Shaping a nanobody against a DUF4288 domain protein

A tryptophan, with its broad, flat ring, sits on a strand of the target, a DUF4288 domain-containing protein from Pseudomonadota. The site around it combines aromatic side chains, an arginine and acidic loops. Every structure and outcome here comes from computational prediction, and binding has not been measured.

The target sequence is: MALVYVTDIEYQADIKVFAVNERYQADLCFFEVDRDYKANTEAKWFFEDKDYKATVKIYWVEHEYQADLKVFRVTQEHLAGWQKSHRLITRLGKYTY

The starting nanobody is: QVQLVESGGGLVQAGGSLRLSCAASGAGSSKYMMTWFRQAPGKEREFVAAVSADGDSTTYLPSVKGRFTISRDNAKNTVYLQMSSLKPEDTAVYYCGGSSLPWAYGEEFVSYWGQGTQVTVSS

Here is the predicted structure of the unmutated complex.
Amino acid sequence: MALVYVTDIEYQADIKVFAVNERYQADLCFFEVDRDYKANTEAKWFFEDKDYKATVKIYWVEHEYQADLKVFRVTQEHLAGWQKSHRLITRLGKYTY
Amino acid sequence: QVQLVESGGGLVQAGGSLRLSCAASGAGSSKYMMTWFRQAPGKEREFVAAVSADGDSTTYLPSVKGRFTISRDNAKNTVYLQMSSLKPEDTAVYYCGGSSLPWAYGEEFVSYWGQGTQVTVSS
Repeated sequence: MALVYVTDIEYQADIKVFAVNERYQADLCFFEVDRDYKANTEAKWFFEDKDYKATVKIYWVEHEYQADLKVFRVTQEHLAGWQKSHRLITRLGKYTY
Repeated sequence: QVQLVESGGGLVQAGGSLRLSCAASGAGSSKYMMTWFRQAPGKEREFVAAVSADGDSTTYLPSVKGRFTISRDNAKNTVYLQMSSLKPEDTAVYYCGGSSLPWAYGEEFVSYWGQGTQVTVSS
């Protein structure tokens, strides 16, 4: 489950994320969902407004070399997923009740 | 879900001013980059202005730079477009949009849209 909180304070983030311009450059393609219960995989992202509700806190970086994770937003659910092996696989979500 | 509601449109004479508002509601809306787009009759929707989630960075369509000011009040979760020195070519339906991606200004990157507000500038 990927409930994503965006922080504007770098040291508060769990991971630094860079948005790439082309899908082939991404580590992860994510599909944005409009409800938290729809974020049922690491590749379906719901943007939380409270850090205590989030499974992961991210900080957007301006350059690829600063990032822990490179992402590309897709507009179709079936295109979402990990594009390559990555050290963060299984790390973006937590089991929540 | 995020909902966006525009207001403040209307009829104004050339050289006049209007202030558009976009009230945002729903979880996560304060973390979105907020944008204004406009669409004149028979034309494609075009980017007008964007403001970052924290309010510190703004970007403008070159033809409106210096005349339009985008801002946001995160306490009220509202985005404003102050339009001055209006010209007949500014006549359009103005749309508020929200994007989860920083610095991606194309309409294809907008996650949520408002319904639009009409601005008509007469000569």

Residues are numbered sequentially along each chain, without an antibody numbering scheme. The nanobody meets the site mainly through its CDR1 and CDR3 loops. Each variant is made from the working design, the best so far, and compared with it.

We begin with Ser100 to Thr in CDR3. The serine hydrogen-bonds to the target's Glu32 and rests against Phe47. The mutation is predicted to be harmful, and no reliable binding pose emerges. Threonine keeps the hydroxyl, so its extra methyl group may be too much for the space.

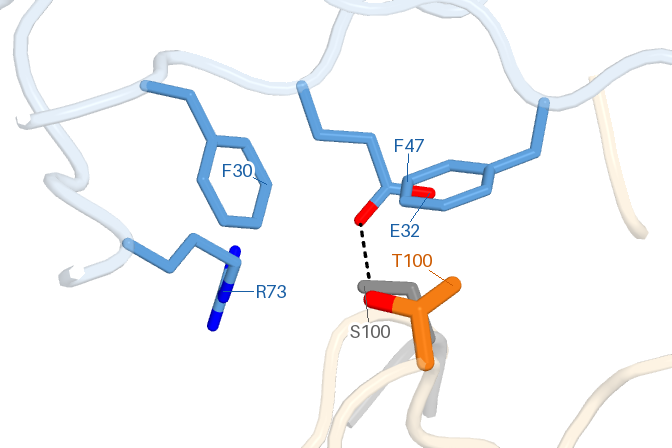
Ser100 to Thr near target Phe30, Glu32, Phe47 and Arg73, with the old side chain gray, the new one orange and target residues blue. Here and below, any dashes link polar atoms that lie close in one sampled model; the text follows the consensus of the predictions, so the two can differ.

In CDR1, Gly28 to Arg is paired with Lys31 to Ile. The glycine grazes target residues Phe47, Glu48 and Asp49, while the lysine lies against Tyr5 and hydrogen-bonds to it and to the backbone of Val6. The pair is predicted to be harmful, leaving the pose uncertain. Added bulk or the loss of lysine's amino group could be responsible.

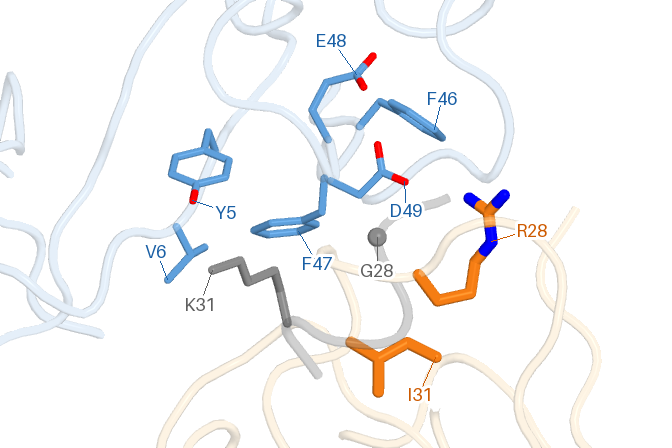
Gly28 to Arg and Lys31 to Ile, overlaid on the earlier pose, near target Tyr5, Val6, Phe47 and Asp49.

Leu101 to Phe alters a CDR3 residue nestled against the target's Phe30, Trp60 and Arg73. The change is predicted to be harmful. The nanobody cannot be placed with confidence, perhaps because a rigid ring is too large for this hydrophobic spot.

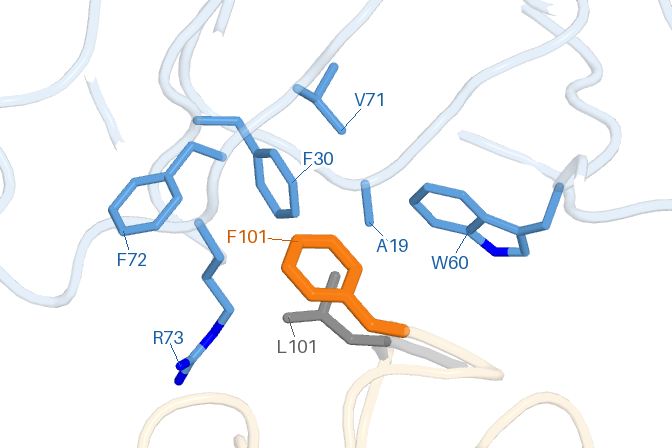
Leu101 to Phe among target Ala19, Phe30, Trp60 and Arg73.

Leu101 to Ile rearranges the side chain against those same residues without enlarging it. This is predicted to be helpful, and the variant becomes the working design. Isoleucine keeps leucine's partners and adds target Ala19, although the backbone of binder Phe109 loses its hydrogen bond to Arg73. Branching nearer the backbone seems to fit better.

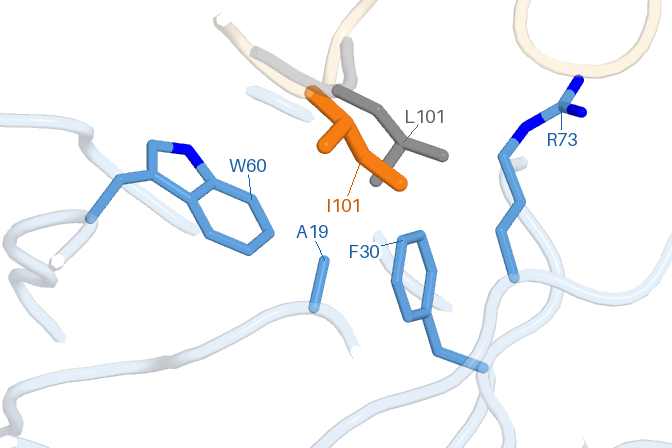
Leu101 to Ile among target Ala19, Phe30, Trp60 and Arg73.

Ser111 to Gly removes a CDR3 hydroxyl that now hydrogen-bonds to both Glu32 and Arg73 of the target. The loss is predicted to be very harmful, and no dependable pose remains. A hydroxyl can both donate and accept hydrogen bonds, which probably suits a place between an acid and a base.

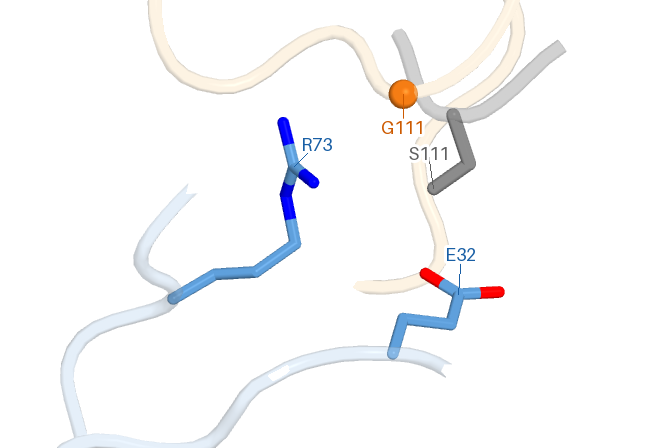
Ser111 to Gly beside target Glu32 and Arg73.

Next door, Tyr112 to Phe takes the hydroxyl from a ring that leans on target Asp34. This is predicted to be harmful. Phenylalanine holds no lasting contact, though binder Ser100 gains a backbone hydrogen bond to Trp60. The more polar tyrosine may be a better neighbor for an acidic loop.

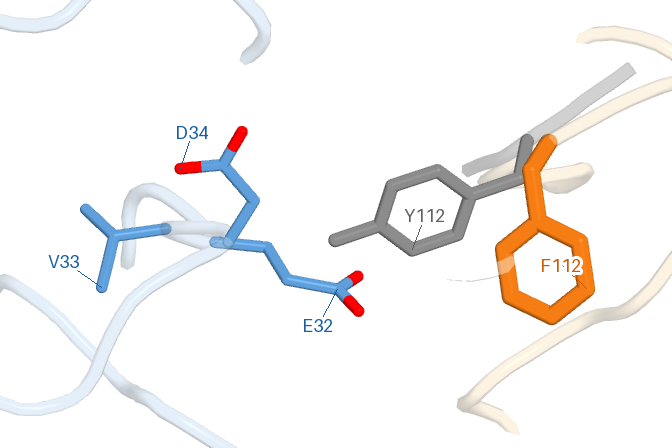
Tyr112 to Phe near target Glu32, Val33 and Asp34.

Ala104 to Arg lengthens a CDR3 residue that has no stable contact with the target. The mutation is predicted to be helpful and joins the working design. Arginine hydrogen-bonds to target Asn21 and the backbone of Ala19, apparently reaching polar groups that alanine cannot.

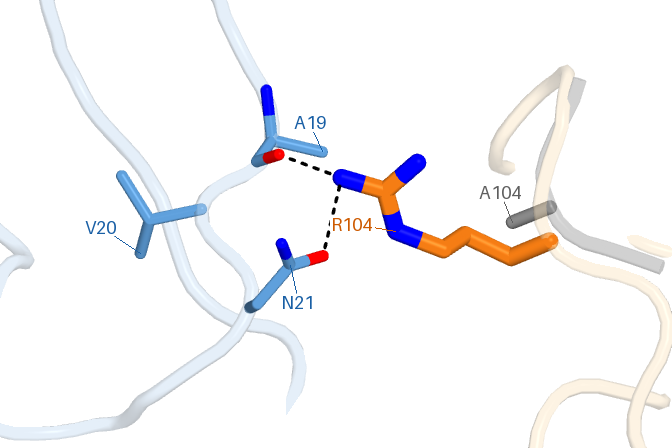
Ala104 to Arg beside target Ala19, Val20 and Asn21.

Back in CDR1, Gly28 to His accompanies Tyr32 to Ile. The glycine brushes target Phe47 and Asp49, and the tyrosine hydrogen-bonds to target Glu32. Together they are predicted to be very harmful. Histidine settles against Val6 and Phe47, but isoleucine has no steady partner, and binder Tyr112 leaves Asp34. Losing the bond to Glu32 may outweigh the new packing, though the mutations cannot be judged separately.

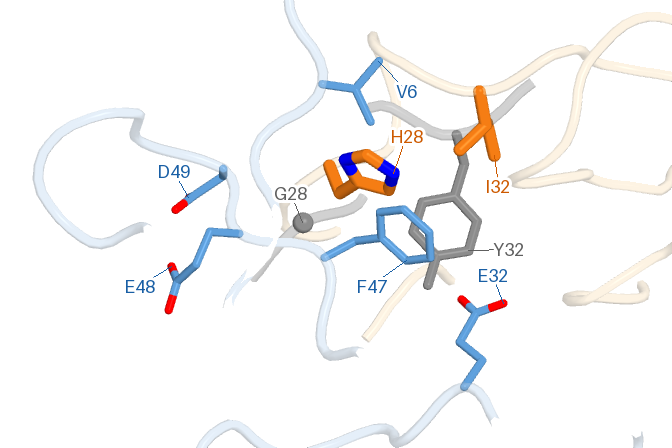
Gly28 to His and Tyr32 to Ile near target Val6, Glu32, Phe47 and Asp49.

Asp56 to Arg reverses the charge of a CDR2 residue with no regular target contact. It is predicted to be harmless but brings no clear gain, so it is set aside. The arginine also finds no partner, which may explain the indifference.

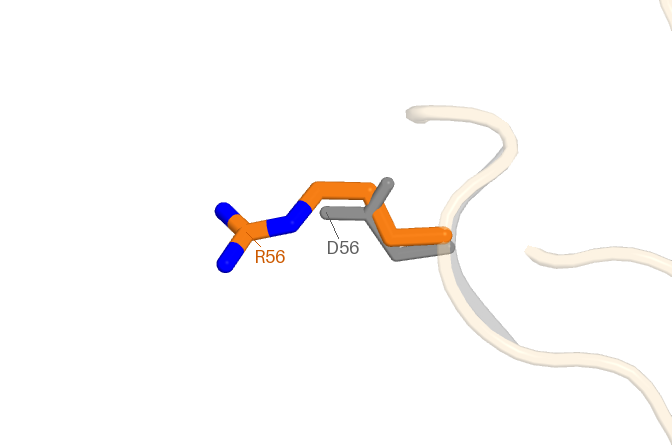
Asp56 to Arg, with no target residue close enough to draw.

Pro102 to Leu replaces a CDR3 residue lying against target Trp60. The substitution is predicted to be very harmful. Leucine still touches Trp60, and some new contacts form elsewhere, but binder Ser111 loses its bond to Arg73, Lys31 its bond to Val6, and Tyr112 its contact with Asp34. Proline's constrained backbone probably holds the loop in shape.

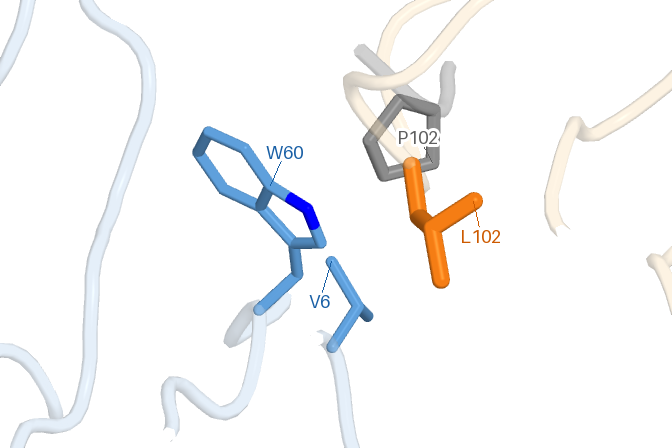
Pro102 to Leu near target Val6 and Trp60.

Val110 to Gln makes a CDR3 residue polar where it only skims target Arg73. The effect is predicted to be harmful. Glutamine makes equally little contact, while neighboring Ser111 loses its hydrogen bond to Arg73, suggesting an indirect effect through the loop.

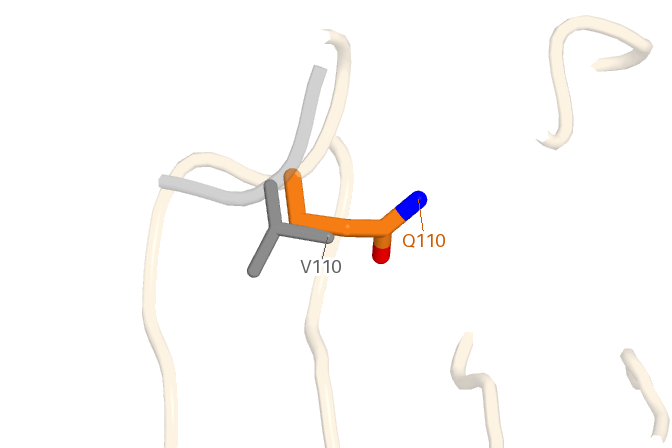
Val110 to Gln, with no target residue close enough to draw.

Ser100 to Leu puts a larger, nonpolar side chain in place of the serine that touches target Glu32 and Phe47. This is predicted to be very harmful, and no convincing pose is found. Taken with threonine, the result suggests that the position needs to be both small and polar.

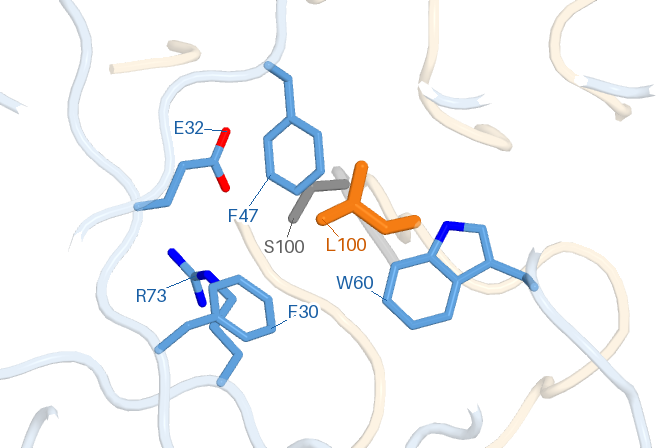
Ser100 to Leu among target Phe30, Glu32, Phe47, Trp60 and Arg73.

Tyr32 to Gln exchanges the CDR1 ring that hydrogen-bonds to target Glu32 for an amide. The exchange is predicted to be very harmful. Glutamine forms no stable contact, binder Lys31 loses its bond to Tyr5, and Ile101 slips from Ala19. Although glutamine can donate hydrogen bonds, it may be too short here.

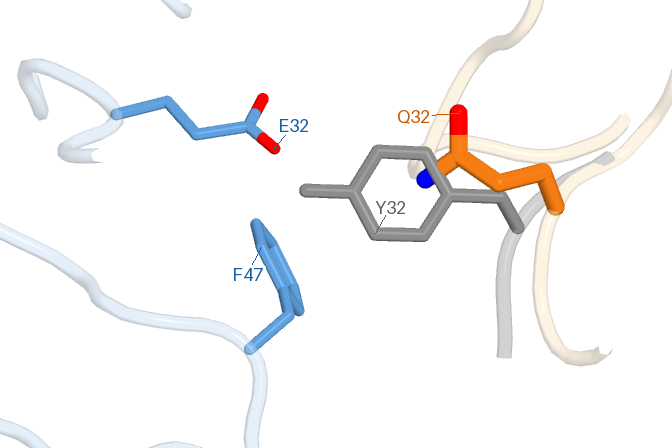
Tyr32 to Gln near target Glu32 and Phe47.

Tyr32 to Arg offers that same glutamate a long, positive side chain instead of a hydroxyl. It is predicted to be helpful and is carried forward. Arginine forms a salt bridge with target Glu32. Binder Lys31 gives up its bonds to Tyr5 and Val6, while Ser29 and Ser30 gain hydrogen bonds to Asp49. Reach seems to separate tyrosine and arginine from isoleucine and glutamine, with charge a likely further advantage.

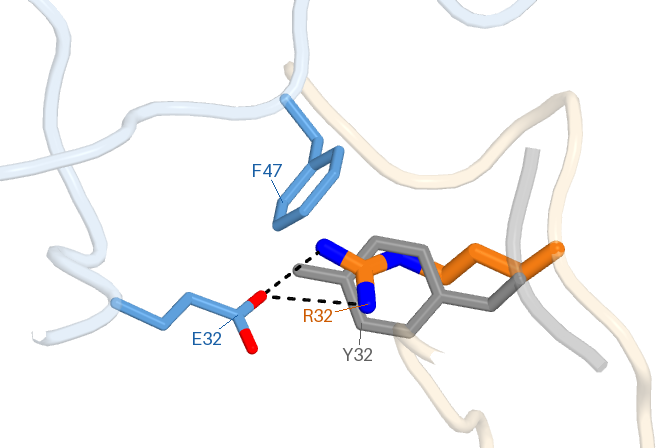
Tyr32 to Arg near target Glu32 and Phe47.

Asp56 to Arg returns alongside Ser99 to Thr in CDR3, where the serine likewise has no steady target contact. The combination is predicted to be helpful, and both enter the working design. Neither new residue engages the target, so contacts do not explain the gain. Arg56 alone made little difference earlier, which hints at Thr99, but the surrounding design has since changed.

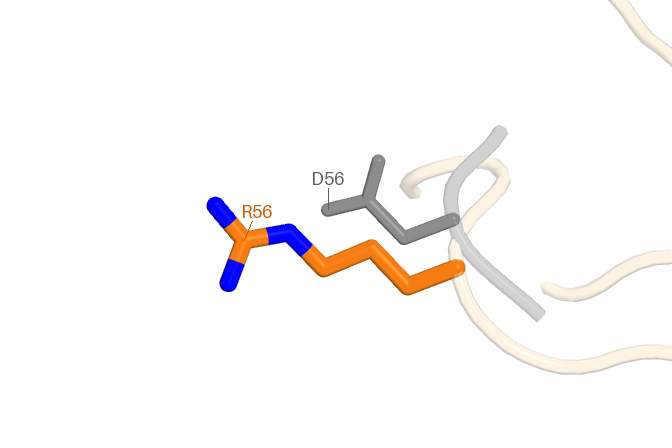
Asp56 to Arg, with no target residue close enough to draw.

Lys31 to Phe is combined with Ser111 to Ala. The lysine now forms a salt bridge with target Asp8, and the serine still bonds to Glu32 and Arg73. This variant is predicted to be very harmful. Phenylalanine finds no lasting partner, and alanine scarcely meets the serine's former ones. Binder Arg32 picks up Asp8 and Val6, but the CDR1 backbone lets go of Asp49. Either lost polar group could account for the decline.

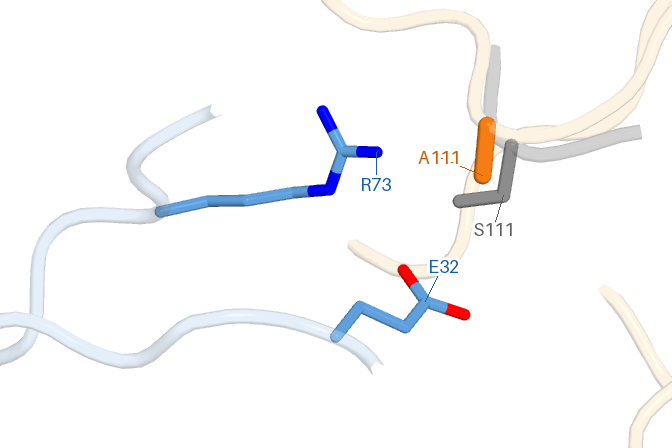
Ser111 to Ala beside target Glu32 and Arg73.

Val110 to Ile adds a carbon to the valine that skims target Arg73. The mutation is predicted to be very harmful. Isoleucine touches Arg73 just as lightly, yet binder Ile101 loses Ala19 and Tyr112 loses Asp34. As with glutamine, a larger residue may disturb the loop.

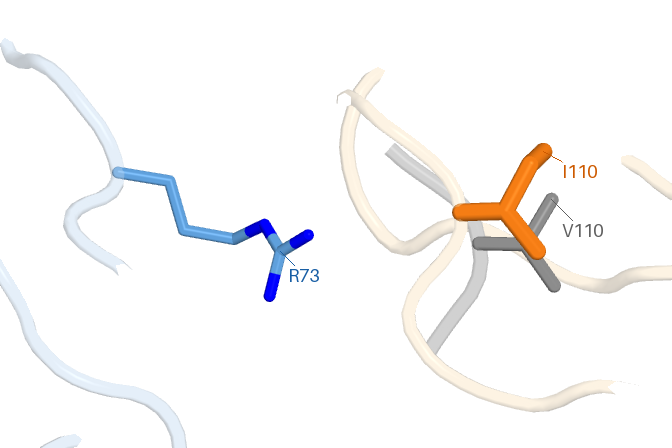
Val110 to Ile near target Arg73.

The best design overall carries Tyr32 to Arg, Asp56 to Arg, Ser99 to Thr, Leu101 to Ile and Ala104 to Arg. It is predicted to be far better than the start, with a confidently modeled interface.

Its sequence is: QVQLVESGGGLVQAGGSLRLSCAASGAGSSKRMMTWFRQAPGKEREFVAAVSADGRSTTYLPSVKGRFTISRDNAKNTVYLQMSSLKPEDTAVYYCGGTSIPWRYGEEFVSYWGQGTQVTVSS

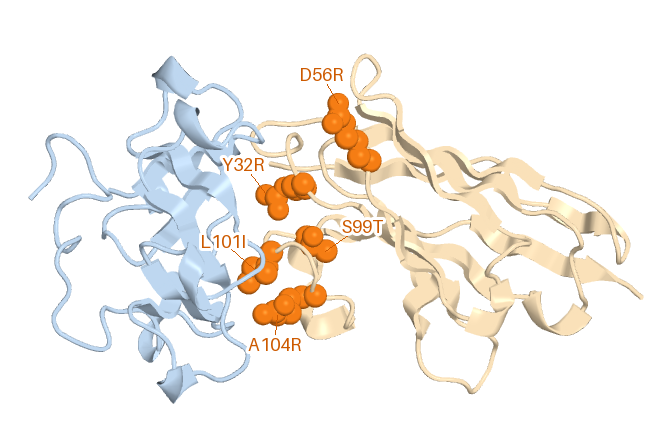
The final complex, with the target pale blue, the binder pale orange and side chains that differ from the start as orange spheres.

The predictions favor a hydrophobic center with a polar rim. The target's Trp60 is covered by binder Ile101, Pro102 and Trp103, with a branched aliphatic side chain preferred at 101 and proline at 102. Target Glu32 and Arg73 are best served by small hydroxyl groups at binder positions 100 and 111, and Glu32 also by a long, positive residue at 32. Around the edge, binder Lys31 pairs with Asp8, Gly28 through Ser30 bond to Asp49, Arg104 reaches Ala19 and Asn21, and Tyr112 rests on Asp34. The predictions argue against extra bulk at binder positions 100, 101 and 110, shorter neutral residues at 32, and removal of the hydroxyl at 111 or 112.